Biochemist: This site on a bacterial SnoaL-like domain-containing protein mixes aromatic and aliphatic side chains with charged ones, so a partner has to cover greasy surface while accommodating the polar groups beside it.

The target sequence is MALKDTAQELQNLIFSGQLLEGFDKFYHPDVVMQENFEEPRQGKAYNREYEEKFLSSLEGFHGGKVTNLAVDEEKQVVFVESWMDVTIKDVGRVKMGQVAAQQWQDGQIIHERFYHA

The starting design, an 84-residue minibinder, is SAAAAGAGIVSRRLLIRPIIPAIRRALRRIRRARRRQGEGSPEEREARSLLRRLARLAHSFMNPEGPPPEDISIEEIEEFAASQ

A model of the two together, with the target as the first chain:
Amino acid sequence: MALKDTAQELQNLIFSGQLLEGFDKFYHPDVVMQENFEEPRQGKAYNREYEEKFLSSLEGFHGGKVTNLAVDEEKQVVFVESWMDVTIKDVGRVKMGQVAAQQWQDGQIIHERFYHA
Amino acid sequence: SAAAAGAGIVSRRLLIRPIIPAIRRALRRIRRARRRQGEGSPEEREARSLLRRLARLAHSFMNPEGPPPEDISIEEIEEFAASQ
């Protein structure tokens, strides 16, 4: 299966309400995740706790999609541009946009960097 | 749940960023309630409860391991918001 198809499958799981299923399937146990140039977060278990806390904070979904997905098959890198419009408990409604730069290895993400303003 | 249906795997900083203005609004509500109704009004107590929940939420995104502190002071919250 080409990386583009695998990357799209992950995004389909995420945006159909199966974020943790997609995370469990496609993230490497030793994955490193980080924002911009901030301190990285090491390990799948650590990052899974973060995703669980994010999901538990959501009170509503008003829209969201992947606007662009680009793949460098030779380097096994994926760029995913997306937005979402959500209500976060106690915070209110927020609209967020980001680009996730993902390094893949053998069908799993080993490094992900989120870019945003 | 419906809330999870379109949620992306999201930058931690992007989630913390909207919490800061919410904290600032809660602080303003506290000050306004004190000025209009004196200390301990129902409006002040509600805004203080919200403020603590917002601070705990921001902490949990910054430090996902373990529970947020139960006793974050208002002064610590003010300093955190000012540093952002």

Structural biologist: All the structures and binding effects here are computed, not measured. The binder meets the site with an N-terminal loop, two helices and the loop that follows them.

Biochemist: The first variant pairs G8→F with S11→Y in the N-terminal loop. G8 grazes a hydrophobic patch on the target, while S11 hydrogen-bonds to target H116 and, through its backbone, Y50 and Q98. Should the pair go into affinity maturation?

Structural biologist: No, predicted binding falls sharply, and no reliable pose emerges. Two added rings may overcrowd the loop, but I can't apportion the blame.

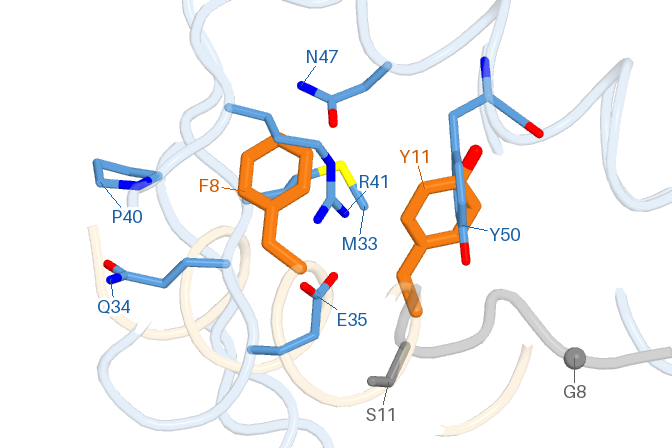
G8→F and S11→Y overlaid on the earlier pose near target E35, R41 and Y50, with old side chains gray, new ones orange and target residues blue. These views use one predicted model apiece and draw its polar contacts as dashes; the text follows the consensus of the predictions, so the two can differ.

Biochemist: Binder S11 also rests against target F114. Is S11→R alone worse than the starting design?

Structural biologist: Yes, far worse by prediction, again without a dependable pose. The position probably needs something small.

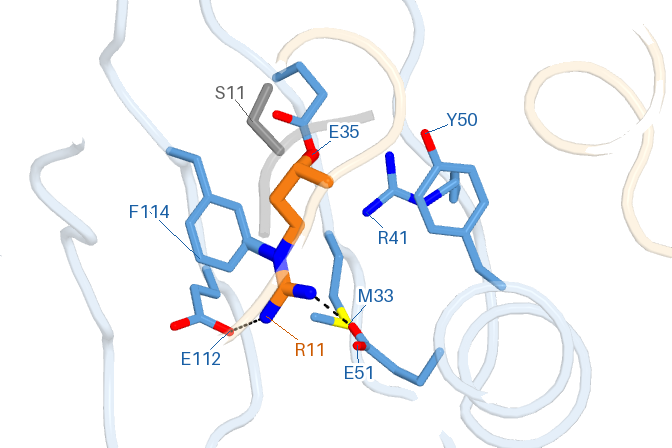
S11→R with target E35, Y50, E112 and F114.

Biochemist: R12, in the first helix, forms salt bridges with target E35 and E38 and lies near target R41. What's your estimate for R12→Q?

Structural biologist: It strengthens predicted binding and becomes the current lead. Glutamine keeps the backbone hydrogen bonds to target E35 and Y50 and packs against R41. Relieving repulsion from R41 apparently outweighs losing the salt bridges.

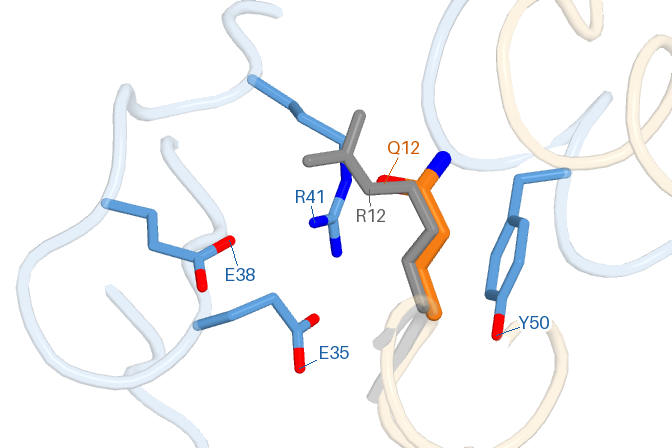
R12→Q with target E35, E38, R41 and Y50.

Biochemist: Further along that helix, I19 just brushes target V91. Would I19→V improve the binder?

Structural biologist: Probably not; it looks unchanged and isn't kept. Valine makes the same glancing contact, so the missing carbon seems to matter little here.

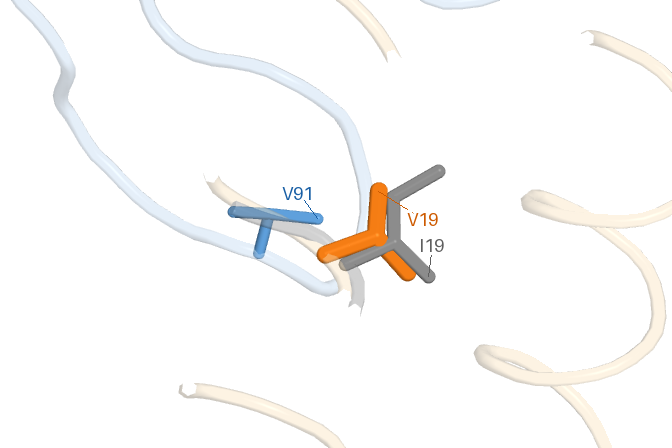
I19→V beside target V91.

Biochemist: In the second helix, L50 packs against target D90, and F61 against target Y50, K53 and F54. Does the binder do better with L50→K and F61→Q together?

Structural biologist: No, it's predicted to bind worse, and its placement is uncertain. Removing a ring from among the target's aromatics could be costly, but neither change is tested alone.

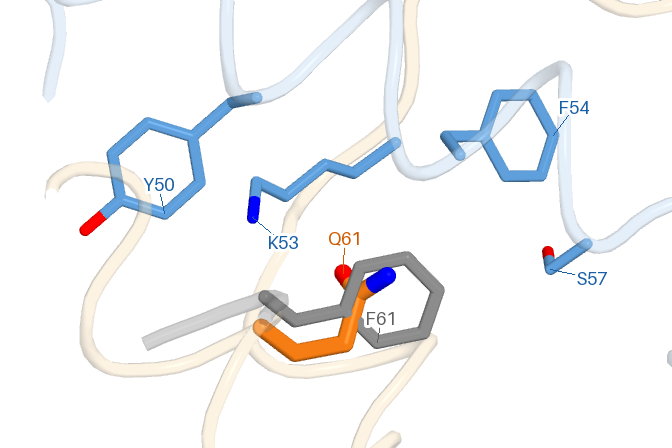
F61→Q with target Y50, K53, F54 and S57.

Biochemist: Loop residue I9 nestles among target I14, L19, F23, Y27 and E51. Should I9→N go forward?

Structural biologist: No, it's expected to undermine binding, and no trustworthy pose appears. An amide would likely shed water in this largely hydrophobic pocket with little in return.

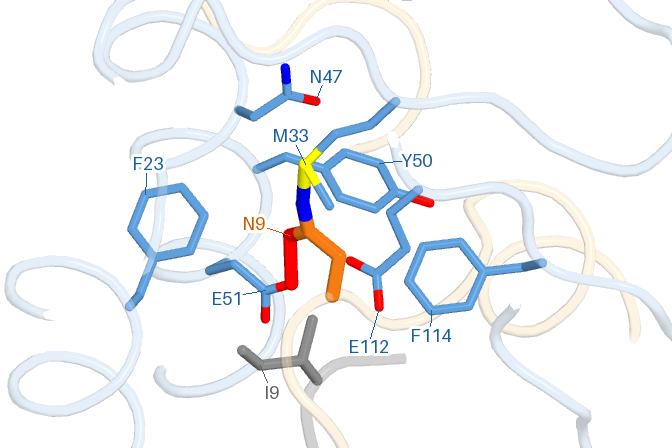
I9→N with target F23, Y50, E51 and F114.

Biochemist: E65, after the second helix, touches target Y46 and sits near the like-charged E49. Is E65→A worse than the current lead?

Structural biologist: No, they're predicted to be comparable, so the lead stays. Alanine retains the Y46 contact and a backbone hydrogen bond to E49, suggesting the carboxylate matters little either way.

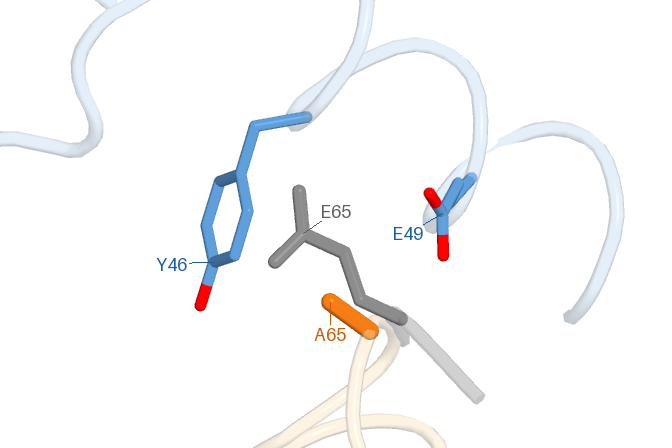
E65→A with target Y46 and E49.

Biochemist: Loop residue A7 lies against target F54. Does A7→M strengthen, weaken or preserve binding?

Structural biologist: It weakens it, by this estimate. Methionine keeps F54 and also reaches target L58, F61, M84 and V86, so the contacts don't explain the loss. More packing is no guarantee of a better fit.

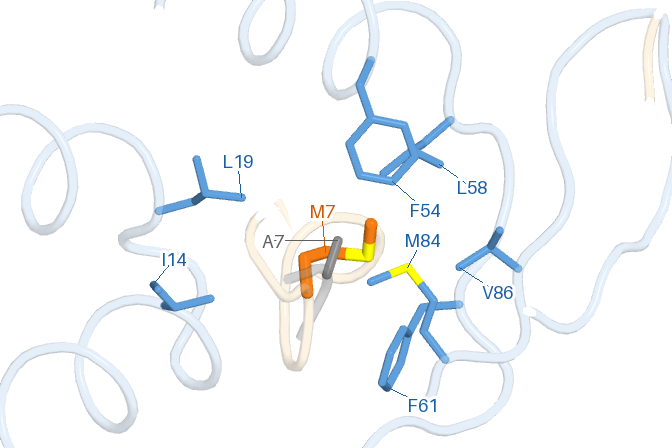
A7→M with target F54, L58, F61, M84 and V86.

Biochemist: R53, in the second helix, forms a salt bridge with target D90. Would R53→K help?

Structural biologist: Probably not; it looks worse. Lysine still touches D90, but the salt bridge goes, as does binder L50's contact there. Arginine's longer reach and broad guanidinium group may be what make the pairing work.

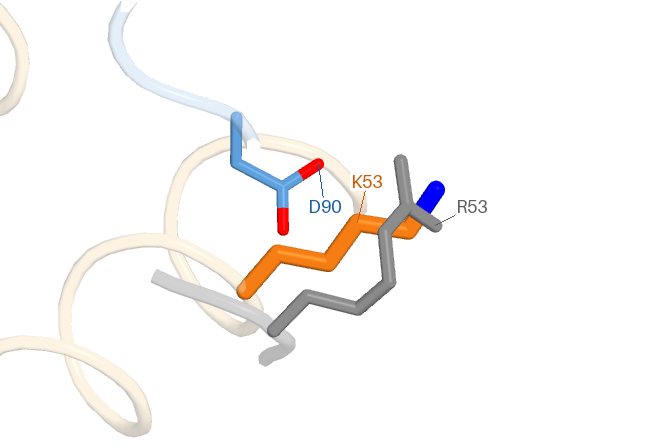
R53→K beside target D90.

Biochemist: A58, in the same helix, has no lasting contact with the target. Is binding better with A58→L?

Structural biologist: Yes, it's predicted to be, and this becomes the current lead. Leucine makes no consistent target contact either. It might brace the binder's own fold, but the interface offers no clear explanation.

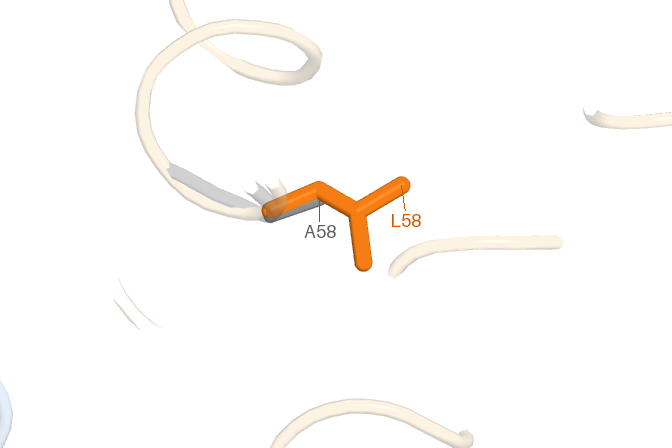
A58→L, with no target residue close enough to draw.

Biochemist: P18, in the first helix, packs against target V91 and V94, and loop residue G66 skims target K53. Should P18→S with G66→E advance?

Structural biologist: Yes, the pair seems to boost predicted binding, and both join the lead. Serine keeps only V94, and glutamate has no stable partner. Replacing proline may relax the helix, and replacing glycine may steady the loop, but this variant can't separate them.

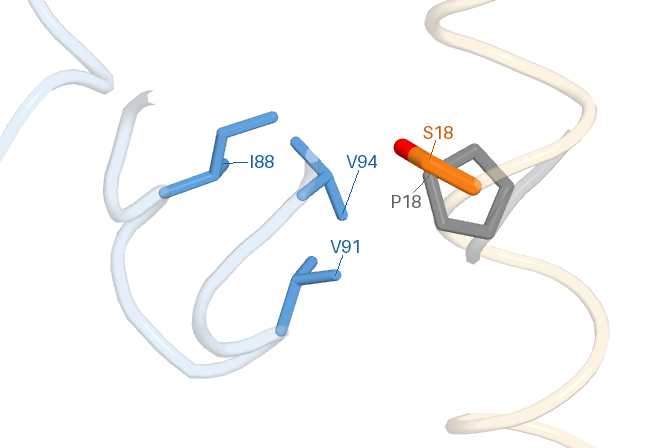
P18→S with target I88, V91 and V94.

Biochemist: In this background binder I19 packs against target V91. Is I19→V worse than the current lead?

Structural biologist: No, it's predicted to be better, and it's carried forward. Valine holds V91, while binder V10 gains a backbone hydrogen bond to target E51, and binder S11 and Q12 lose theirs to Y50. The same change was neutral earlier, so its value seems to depend on context, perhaps the neighboring serine.

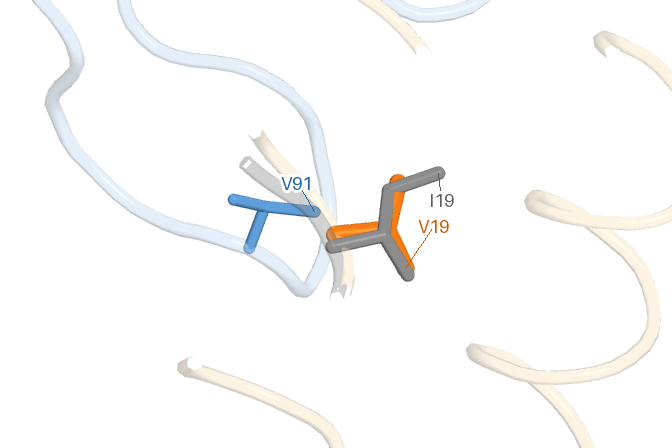
I19→V against target V91.

Biochemist: Binder S11 now hydrogen-bonds to target E35 and H116, and loop residue P64 rests on target Y46, E49 and Y50. What do you estimate for S11→R with P64→Y?

Structural biologist: Much weaker predicted binding. Arginine trades those hydrogen bonds for others at target G97 and Q98, tyrosine merely grazes target K53, and binder I9 loses target F23, Y27 and Q98. Given its earlier showing, I suspect arginine of displacing the loop.

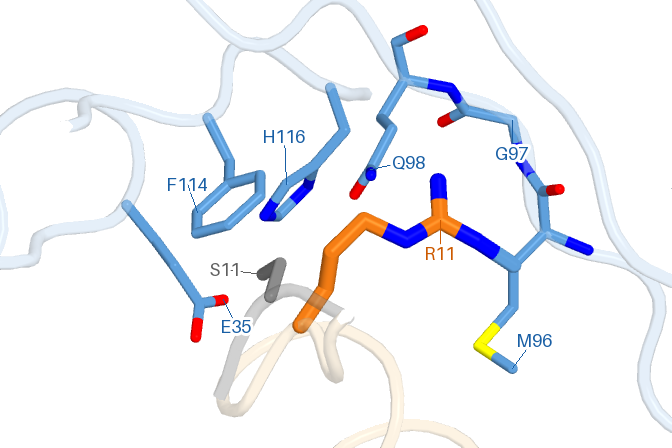
S11→R with target E35, G97, Q98, F114 and H116.

Biochemist: Would P64→Y alone, replacing the proline on that same patch, improve things?

Structural biologist: Probably not; it looks unchanged and is left out. Tyrosine gives up the packing but makes a backbone hydrogen bond to target K53. That tolerance points to arginine as the main problem in the pair.

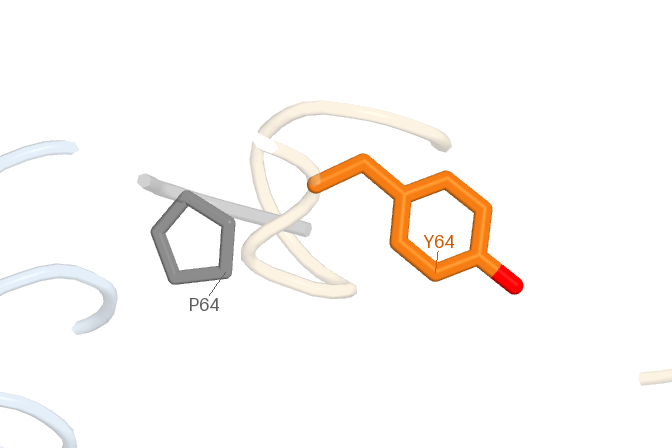
P64→Y with the earlier binder overlaid on the new pose and no target residue near enough to draw.

Biochemist: Binder E66 has no persistent target contact. Is binding better after reverting it, E66→G?

Structural biologist: No, the prediction is worse. Glycine has no partner either, and binder F61 and M62 lose contacts with target F54 and Y46, respectively. Glutamate therefore seems to contribute indirectly, perhaps by limiting loop flexibility.

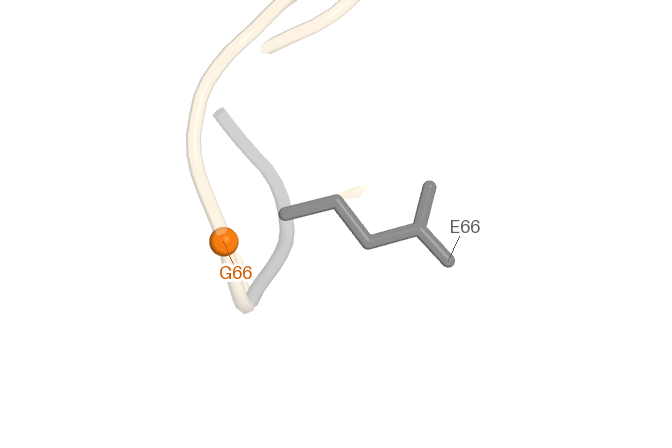
E66→G, with no target residue close enough to show.

Biochemist: L14, in the first helix, lies on target M96 and H116. Should L14→I be taken up?

Structural biologist: No, it's expected to weaken binding. Both contacts survive, but binder V10 loses its backbone hydrogen bonds to target Y50 and E51, and binder Q12 its hydrogen bond to R41. Branching next to the backbone may nudge this segment out of place.

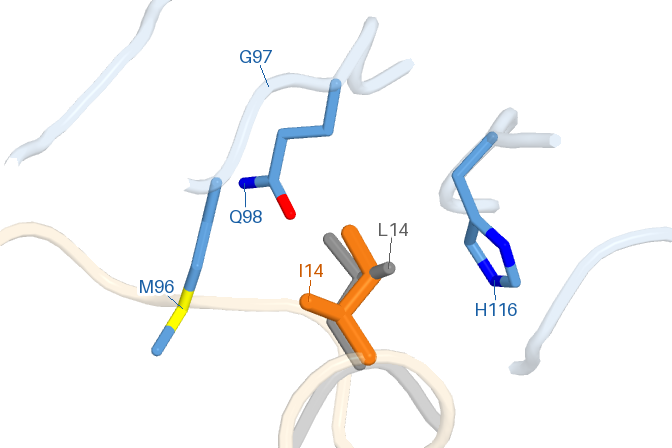
L14→I with target M96, G97, Q98 and H116.

Biochemist: Binder I9 still occupies its hydrophobic pocket. Is I9→P worse than the current lead?

Structural biologist: Yes, worse in the prediction. Proline keeps target I14 and L19 and adds F114, but loses F23, Y27 and E51, and binder V10's backbone bonds go too. Alongside asparagine, this suggests the pocket needs both nonpolar character and reach.

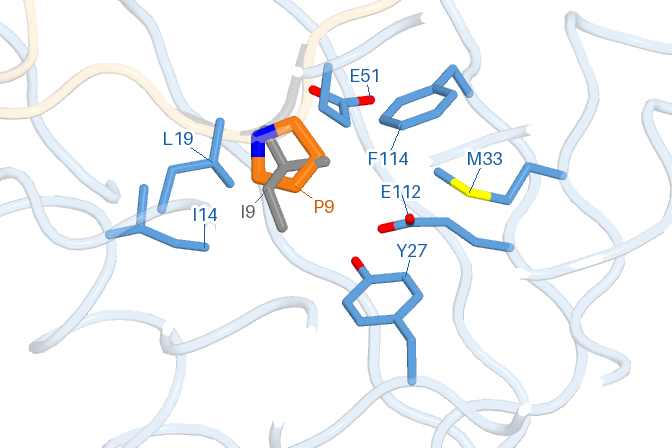
I9→P with target I14, L19, Y27, E51 and F114.

Biochemist: Q37, in the first helix, makes no regular target contact. How would you expect Q37→H to affect binding?

Structural biologist: It preserves it, by this estimate, and isn't adopted. Histidine also stays clear of the target, which probably explains the indifference.

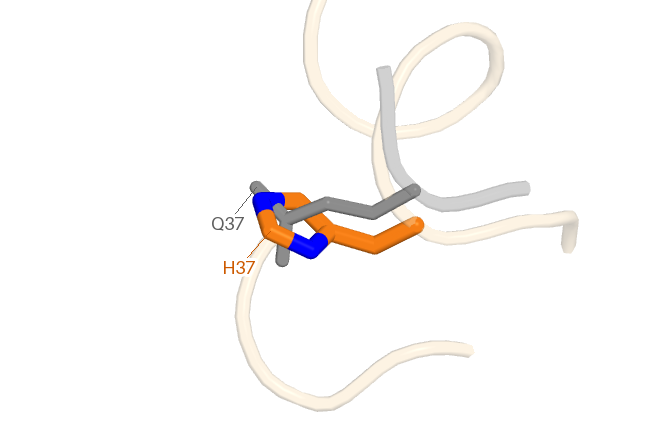
Q37→H, with no target residue within drawing range.

Biochemist: M62, ending the second helix, makes a backbone hydrogen bond to target Y46. Would M62→Y make a better binder?

Structural biologist: Probably not; it looks worse. The bond switches to target Y50, while binder V10 and Q12 lose hydrogen bonds to target Y50, E51 and R41. The ring may shift how the binder sits.

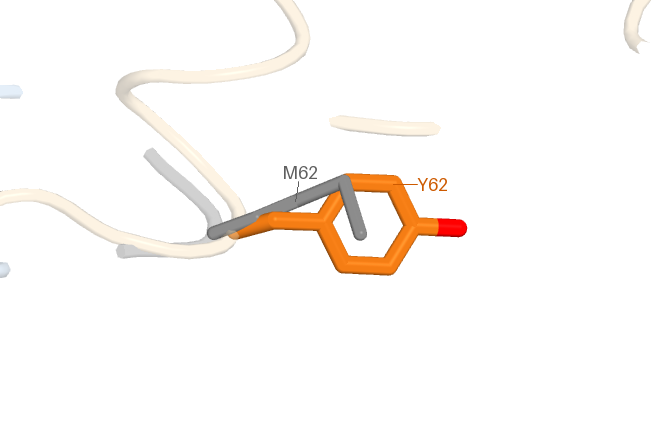
M62→Y, with no target residue near enough to appear.

Biochemist: Which design comes out best overall?

Structural biologist: The one carrying R12→Q, P18→S, I19→V, A58→L and G66→E. It's predicted to bind far better than the start, with a confidently modelled interface.

Its sequence is SAAAAGAGIVSQRLLIRSVIPAIRRALRRIRRARRRQGEGSPEEREARSLLRRLARLLHSFMNPEEPPPEDISIEEIEEFAASQ

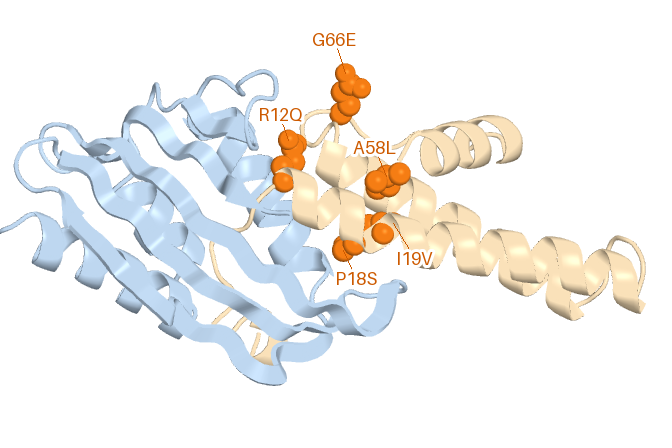
The final complex, with the target pale blue, the binder pale orange and side chains that differ from the start as orange spheres.

Biochemist: So what does this target want from a binder?

Structural biologist: The predictions favor a closely fitted loop running into the first helix. That means a small residue at binder position 7, isoleucine at 9 filling the hydrophobic pocket, a small hydrogen-bonding serine at 11, neutral glutamine at 12 beside target R41, and leucine at 14 on target M96 and H116. Binder V10, L15 and F61 cover target F54 and its neighbors, though none is varied alone. Binder R53 pairs with target D90, and V19 suits target V91 in the later background.

Away from direct contact, the predictions prefer leucine at binder position 58 and glutamate at 66, while 37, 64 and 65 tolerate the changes tried. They argue against bulk at 7 or 11, positive charge at 12, asparagine or proline at 9, isoleucine at 14, lysine at 53 and tyrosine at 62.